Researcher: The target is subunit F of an archaeal V-type ATP synthase. The site is a largely hydrophobic surface formed by helices, strands and their adjoining loops, and the binder is a helical minibinder of 79 residues.

Target sequence: MMDDKKKFGKIAFIGERELSIGFKLVGIEDVFVSEEKTFPDVLKELYYSGRYGLILVSNTFAGSLDRKFFSMVSTSVSPLVVFVPVKVTGEEEGISDLARRVLGIKIDLGGI

Starting binder: PSRSQKLAAALLLLMFPEMYKQLKKRFGNREKVLEFFAEMMPDDEEEFEKQFKETLELGKHKEEYKKKYEIAKEVVENE

The two are predicted to dock like this:
């Protein structure tokens, strides 16, 4: 890696207000509340800004992107664009196992 | 990692498990994902908790997020 501090960039989230609040709650500072009609322009600005290594995007707005641009961002590696599904997990086994292995955190209150 | 970093990671896993999976693919392993989030987290637990409480009041899904925060705290306490 280069010796510069800009090698990763920052994280941004673009999406509806409630998801933006959720990502701010976990610590992501650059959250951008957007609507379907404004989302493509916001994403383009952040994508080409060079400030971000990771742009999180609500799946709700994926259909508003033209096909060529959607294909380009979906294959991008810098910045990485990740479409976040709107779901509250019900997969107890997967989440609990992941937390134990990665963070040493037990999510299940029953102590499995 | 610090207590506030563990709380943030637990919240991430509880609230956005698919995002974690995508980040792991990007960074290759869990330690890199944790390192990335540690750089974003406040240095102290009091500041993290204050920001969480203030941000929570802005949303309409307060009960869901508060419940997940309480679960995350309990998991971190029992570690």
């Amino acid at each position: 890696m280069m010796d510069d501090k800009k090698k990763f960039g920052k994280i941004a989230f673009i999406g509806e207000r409630e998801l933006s609040i959720g990502f701010k709650l976990v610590g992501i500072e650059d959250v951008f509340v957007s609507e379907e009609k404004t989302f493509p322009d916001v994403l383009k600005e952040l994508y080409y800004s060079g400030r971000y290594g990771l742009i999180l995007v609500s799946n709700t707005f994926a259909g508003s992107l033209d096909r060529k641009f959607f294909s380009m961002v979906s294959t991008s590696v810098s910045p990485l664009v990740v479409f976040v599904p709107v779901k509250v997990t019900g997969e107890e086994e997967g989440i609990s196992d992941l937390a134990r292995r990665v963070l040493g955190i037990k999510i299940d209150l029953g102590g499995i | 990692p610090s207590r506030s970093q563990k709380l943030a990671a637990a919240l991430l896993l509880l609230m956005f498990p698919e995002m974690y999976k995508q980040l792991k693919k990007r960074f290759g392993n869990r330690e890199k994902v944790l390192e990335f989030f540690a750089e974003m987290m406040p240095d102290d637990e009091e500041e993290f908790e204050k920001q969480f409480k203030e941000t929570l009041e802005l949303g309409k899904h307060k009960e869901e997020y508060k419940k997940k925060y309480e679960i995350a705290k309990e998991v971190v306490e029992n570690e």

Modeller: Every structure and every change in binding here is a prediction, not a measurement. Each step edits the best design so far and is compared with it.

Researcher: What does V to W at position 76, in the binder's fifth helix, do?

Modeller: Predicted affinity is about the same, so valine stays. It only grazes target I105, and tryptophan finds no lasting partner, which suggests that the extra bulk has little to grip.

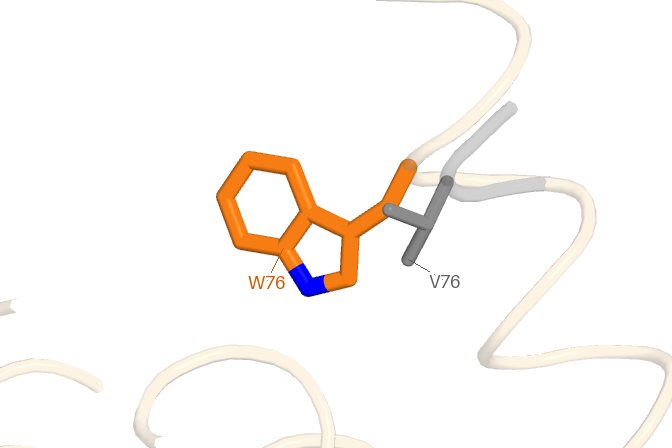
V to W at position 76, with the old binder laid onto the new pose, the old side chain gray and the new orange; target residues, otherwise blue, are too distant to draw. Only one of the repeated predictions is pictured each time, with dashes for its possible hydrogen bonds; the text goes by what most predictions agree on, which may be fewer bonds.

Researcher: How about E to D at position 18 in helix 2, with R to I at position 30 in helix 3?

Modeller: The pair is neutral in silico and is not kept. Either acid touches target P85, though aspartate also sits near the like charge of target E92. Isoleucine gives up arginine's hydrogen bond to the backbone of target R101 and its contact with target V102. A new bond from binder R26 to the backbone of target S74 may compensate.

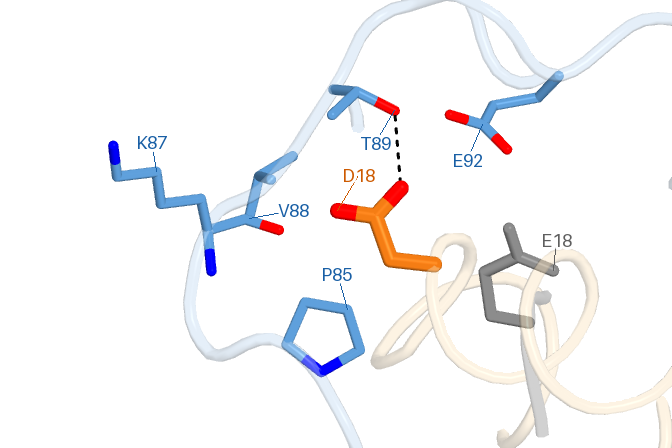
E to D at position 18, with target P85, K87, V88, T89 and E92.

Researcher: And L to F at position 13, in helix 1?

Modeller: The calculation has no real preference, so leucine remains. It lies against target A99 and L103, whereas phenylalanine meets target L103 and L109. That looks like an even trade of hydrophobic contacts.

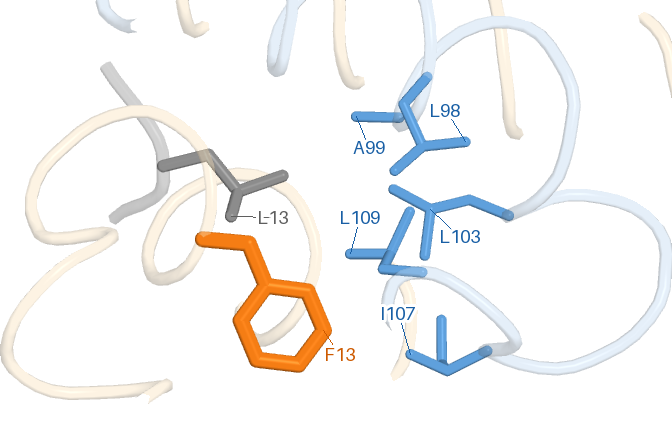
L to F at position 13, with target A99, L103 and L109.

Researcher: In the same helix, what about A to W at position 8?

Modeller: Predicted binding hardly moves, and the edit is dropped. Alanine brushes target V26, while the much larger tryptophan makes no steady contact. Its ring apparently does not settle against this patch.

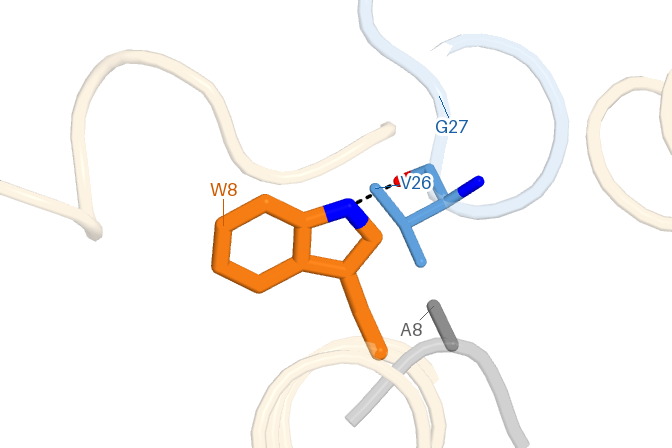
A to W at position 8, with target V26 and G27.

Researcher: What happens with R to K at position 30?

Modeller: Predicted affinity holds level, so arginine stays. Lysine preserves the positive charge but loses the bond to the backbone of target R101 and only skims target V102. As with isoleucine, the starting design seems able to spare those interactions.

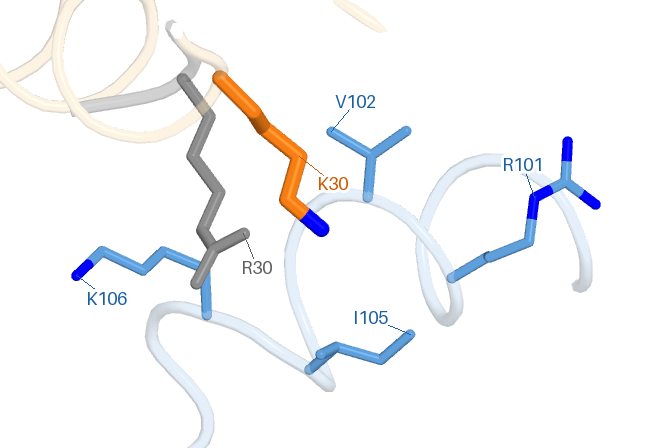
R to K at position 30, with the old binder laid onto the new pose, beside target R101, V102, I105 and K106.

Researcher: And K to R at position 60, in the loop after helix 4?

Modeller: It performs about equally in silico and is set aside. Binder K60 rests against target E18 and makes a backbone hydrogen bond with it, whereas arginine scarcely reaches it. This loop contact probably contributes little.

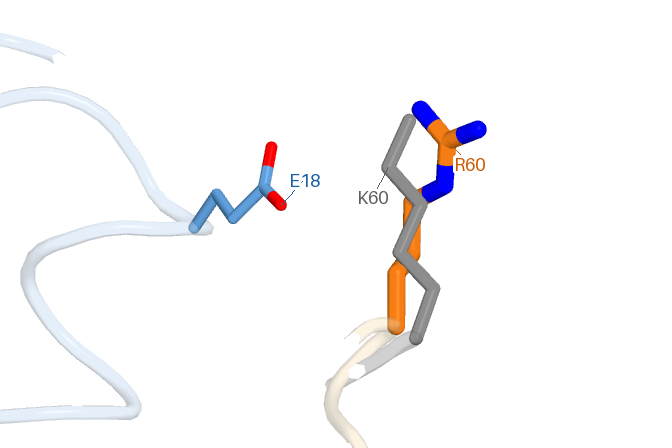
K to R at position 60, with the old binder laid onto the new pose, beside target E18.

Researcher: What comes of L to W at position 58, in helix 4?

Modeller: Little changes in predicted affinity, so the start remains the best design so far. Leucine's backbone hydrogen bond to target R17 gives way to tryptophan lying against target K24. Binder R30 and L34 lose contact with target V102, which may offset any gain.

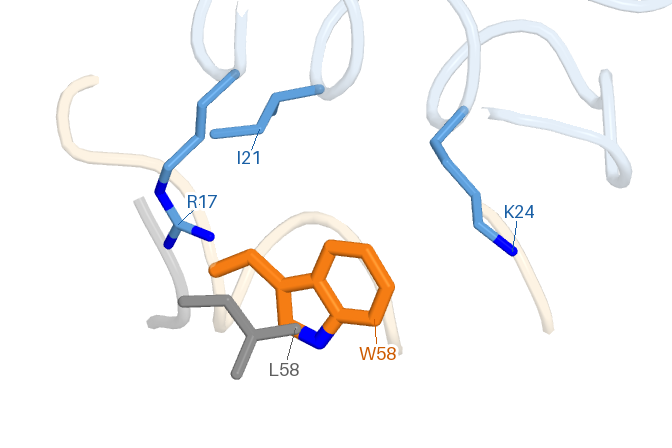
L to W at position 58, with target R17, I21 and K24.

Researcher: The next step combines A to Y at position 10 in helix 1 with M to I at position 19 in helix 2. How does it fare?

Modeller: Predicted affinity rises sharply, and both edits are carried forward. Alanine only grazes target L103, but tyrosine sits against it. Isoleucine keeps methionine's contacts with target F23 and L56 and adds target V84, while binder L14 gains target L98 and L103. The aromatic ring may cover exposed hydrophobic surface, and the branched, less flexible isoleucine may fit its hollow more snugly. Neither edit appears alone, so the credit belongs to the pair.

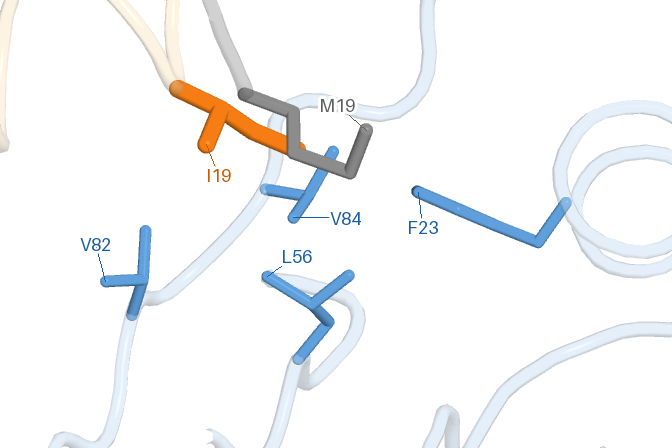
M to I at position 19, with target F23, L56, V82 and V84.

Researcher: On that design, what does M to V at position 41, in the loop after helix 3, do?

Modeller: It is predicted to weaken binding, so methionine stays. Methionine lies against target G27, while valine only brushes target V26, perhaps because it lacks the reach. Despite some gains elsewhere, binder R30 also loses its hydrogen bonds to the target backbone, and binder F36 loses target L80.

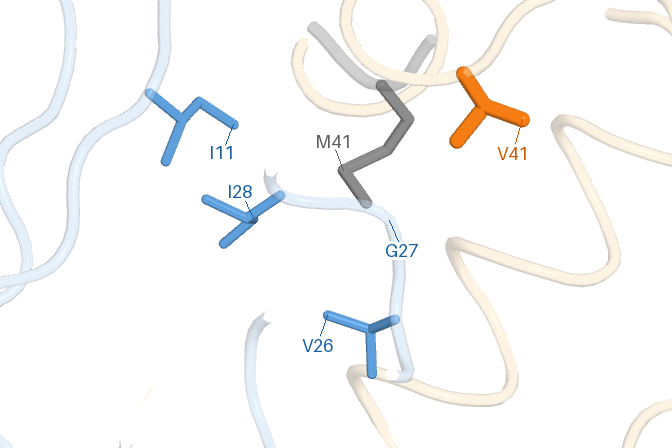
M to V at position 41, with target I11, V26, G27 and I28.

Researcher: How about K to E at position 67, in helix 5?

Modeller: Predicted affinity is essentially unchanged, and lysine is retained. Both side chains touch target I95. Since reversing the charge matters so little, the contact probably relies on the nonpolar stem they share.

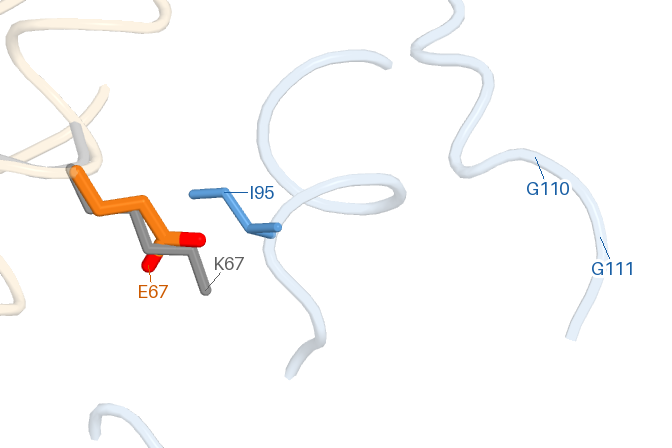
K to E at position 67, with target I95, G110 and G111.

Researcher: And L to Y at position 58?

Modeller: The calculation treats the two about alike, so leucine stays. In this design, either residue makes only glancing contact with target I21. Together with the tryptophan result, that suggests an aromatic ring has little to offer here.

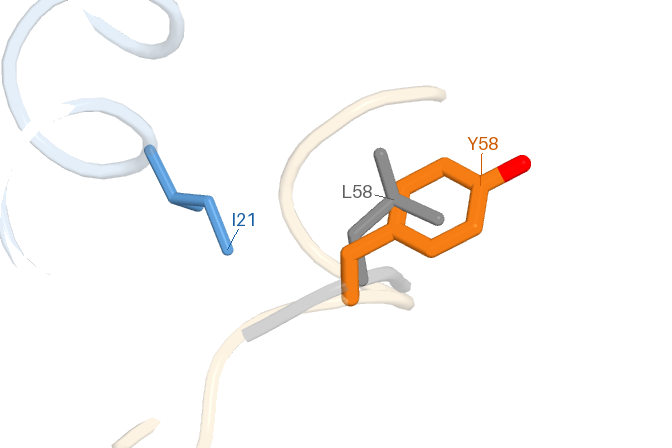
L to Y at position 58, with target I21.

Researcher: What about F to V at position 36, in helix 3?

Modeller: Predicted affinity falls, and the edit is rejected. Phenylalanine reaches L54 and L80 on the target's strands, whereas valine meets target F8 in a loop instead. The smaller side chain probably cannot span the hydrophobic surface that the ring covers.

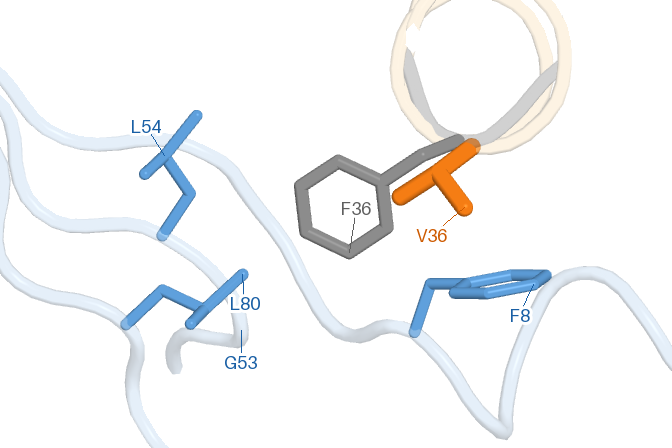
F to V at position 36, with target F8, G53, L54 and L80.

Researcher: How do L to M at position 34 in helix 3 and K to Q at position 68 in helix 5 do together?

Modeller: The pair underperforms in silico, so neither is kept. Methionine loses leucine's faint contact with target L103. Lysine lies against target I95, but glutamine merely skims target G90 and I95. Binder R30 also loses its bonds to the target backbone. The grip around this target helix seems to loosen, though the loss cannot be assigned to either edit.

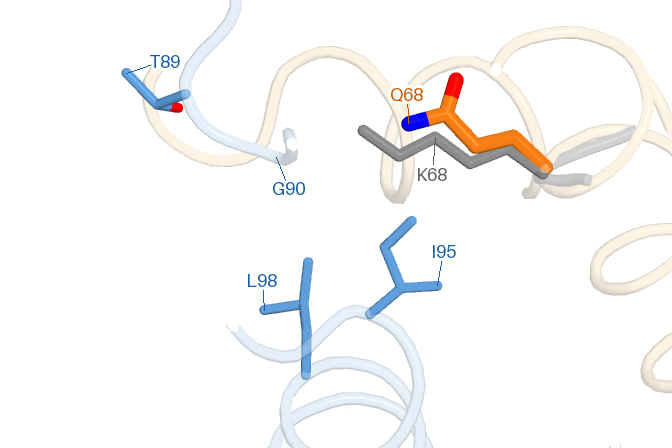
K to Q at position 68, with target T89, G90, I95 and L98.

Researcher: What does R to G at position 30 do?

Modeller: It is disfavored by the calculation, and arginine stays. In the best design so far, arginine hydrogen-bonds to the backbone of target R101 and V102 and touches target V102, L103 and G104. Glycine only grazes target L109, and binder Y10 and L14 both lose target L103. Isoleucine and lysine are tolerated in the starting design, so arginine may matter more now, or glycine's flexibility may unsettle helix 3.

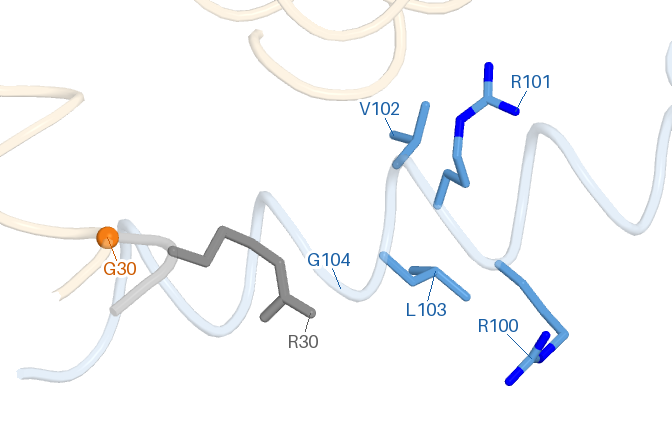
R to G at position 30, with target R100 through G104.

Researcher: And A to Q at position 8?

Modeller: Predicted affinity is higher, making this the best design so far. Glutamine turns alanine's marginal contact with target V26 into a full one. Binder M41 gains target I11, although binder M15 loses target V26. A slender, flexible side chain may settle where tryptophan does not, though that comparison involves an earlier design.

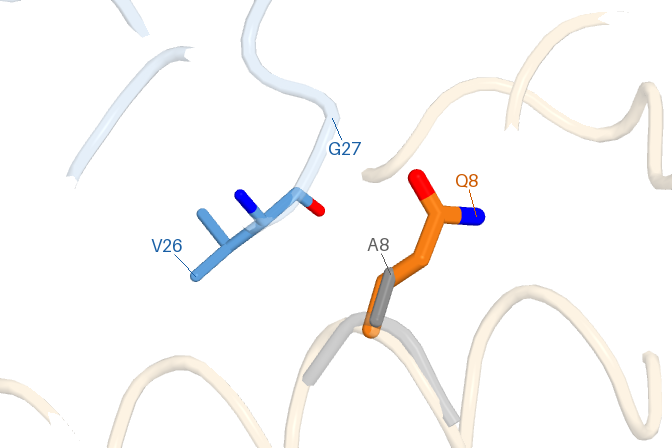
A to Q at position 8, with target V26 and G27.

Researcher: What about E to D at position 18, with Y to F at position 65 in helix 5?

Modeller: Predicted binding stays level, and neither edit is adopted. Aspartate maintains the contact with target P85, and phenylalanine the one with target L25. The ring at position 65 appears sufficient without its hydroxyl.

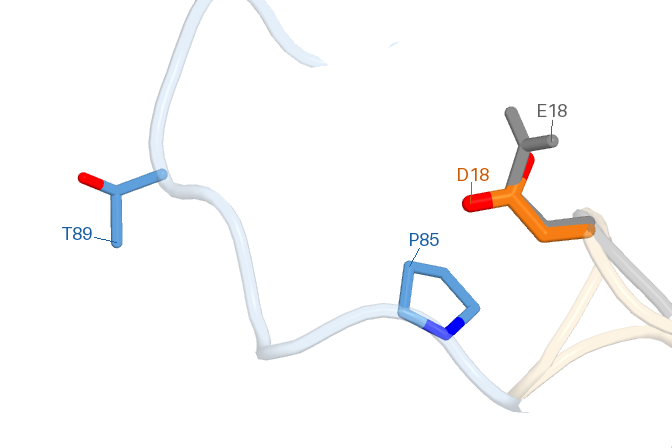
E to D at position 18, with target P85 and T89.

Researcher: How does F to L at position 37, in helix 3, fare?

Modeller: It is predicted to strengthen binding and is carried forward. Phenylalanine sits against target I11 and L54, while leucine only brushes them. Binder L23 also loses target V82, and binder T55 loses target K24. The contacts do not explain this gain.

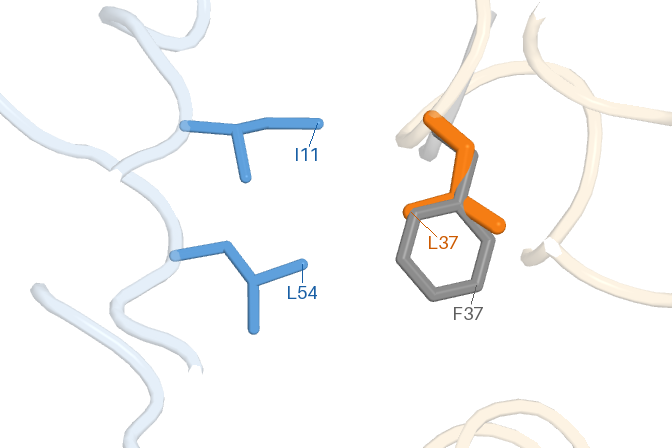
F to L at position 37, with target I11 and L54.

Researcher: And E to A at position 18?

Modeller: The edit is neutral in silico, so glutamate remains. Alanine still touches target P85, just as glutamate and aspartate do. Neither charge nor length seems necessary for that contact.

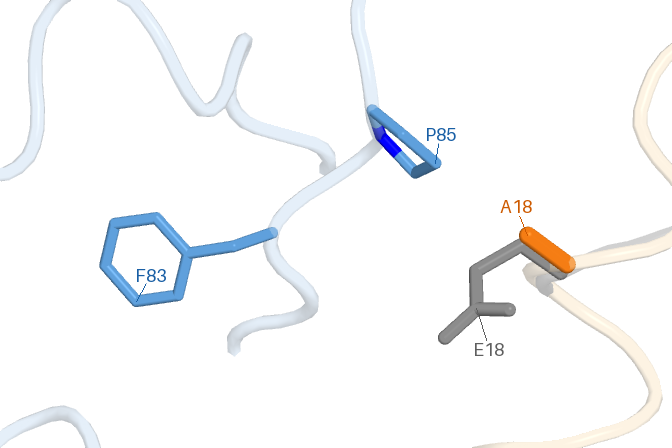
E to A at position 18, with target F83 and P85.

Researcher: What happens with M to L at position 40, in helix 3?

Modeller: Predicted affinity is much the same, and methionine stays. Leucine preserves the contacts with target G9, K10, I11 and G53 but gives up target F8 and L54. Covering the shared part of this patch may be enough.

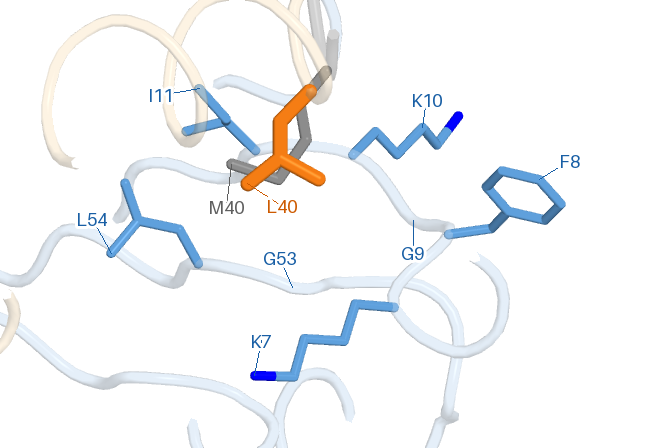
M to L at position 40, with target K7 through I11, G53 and L54.

Researcher: Which design is best overall?

Modeller: It carries A to Q at position 8, A to Y at position 10, M to I at position 19 and F to L at position 37. Its predicted affinity is far higher than the start's, and its interface is modelled with confidence.

Final binder: PSRSQKLQAYLLLLMFPEIYKQLKKRFGNREKVLEFLAEMMPDDEEEFEKQFKETLELGKHKEEYKKKYEIAKEVVENE

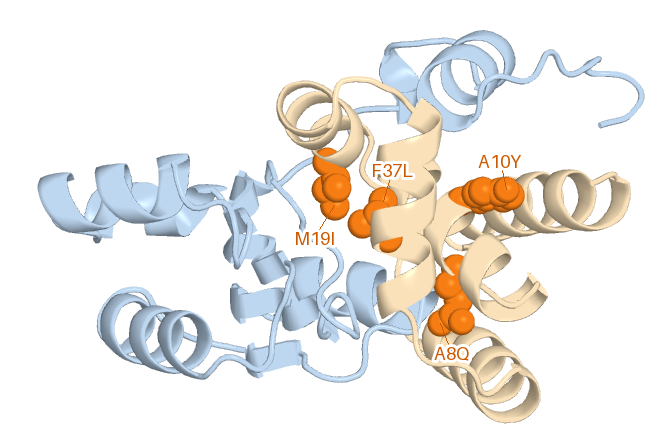
The final complex, with the target pale blue, the binder pale orange and side chains that differ from the start as orange spheres.

Researcher: So what does this target want from a binder?

Modeller: The predictions favor broad hydrophobic coverage with well-fitted side chains. The largest gain pairs aromatic binder Y10, against target L103, with branched binder I19, against target F23, L56 and V84. They also favor glutamine at binder position 8 beside target V26, a ring at 36 across target L54 and L80, leucine over phenylalanine at 37, and methionine over valine at 41. Binder M15, F52, L56 and Y65 gather around target L25, while binder Q22, R26 and R30 hydrogen-bond to the target backbone, though most of these are never varied.

The calculation disfavors valine at binder positions 36 and 41, glycine at 30, and methionine at 34 combined with glutamine at 68. It offers no reward for aromatic bulk at 8, 13, 58 or 76, and it is largely indifferent to charge at 18 and 67.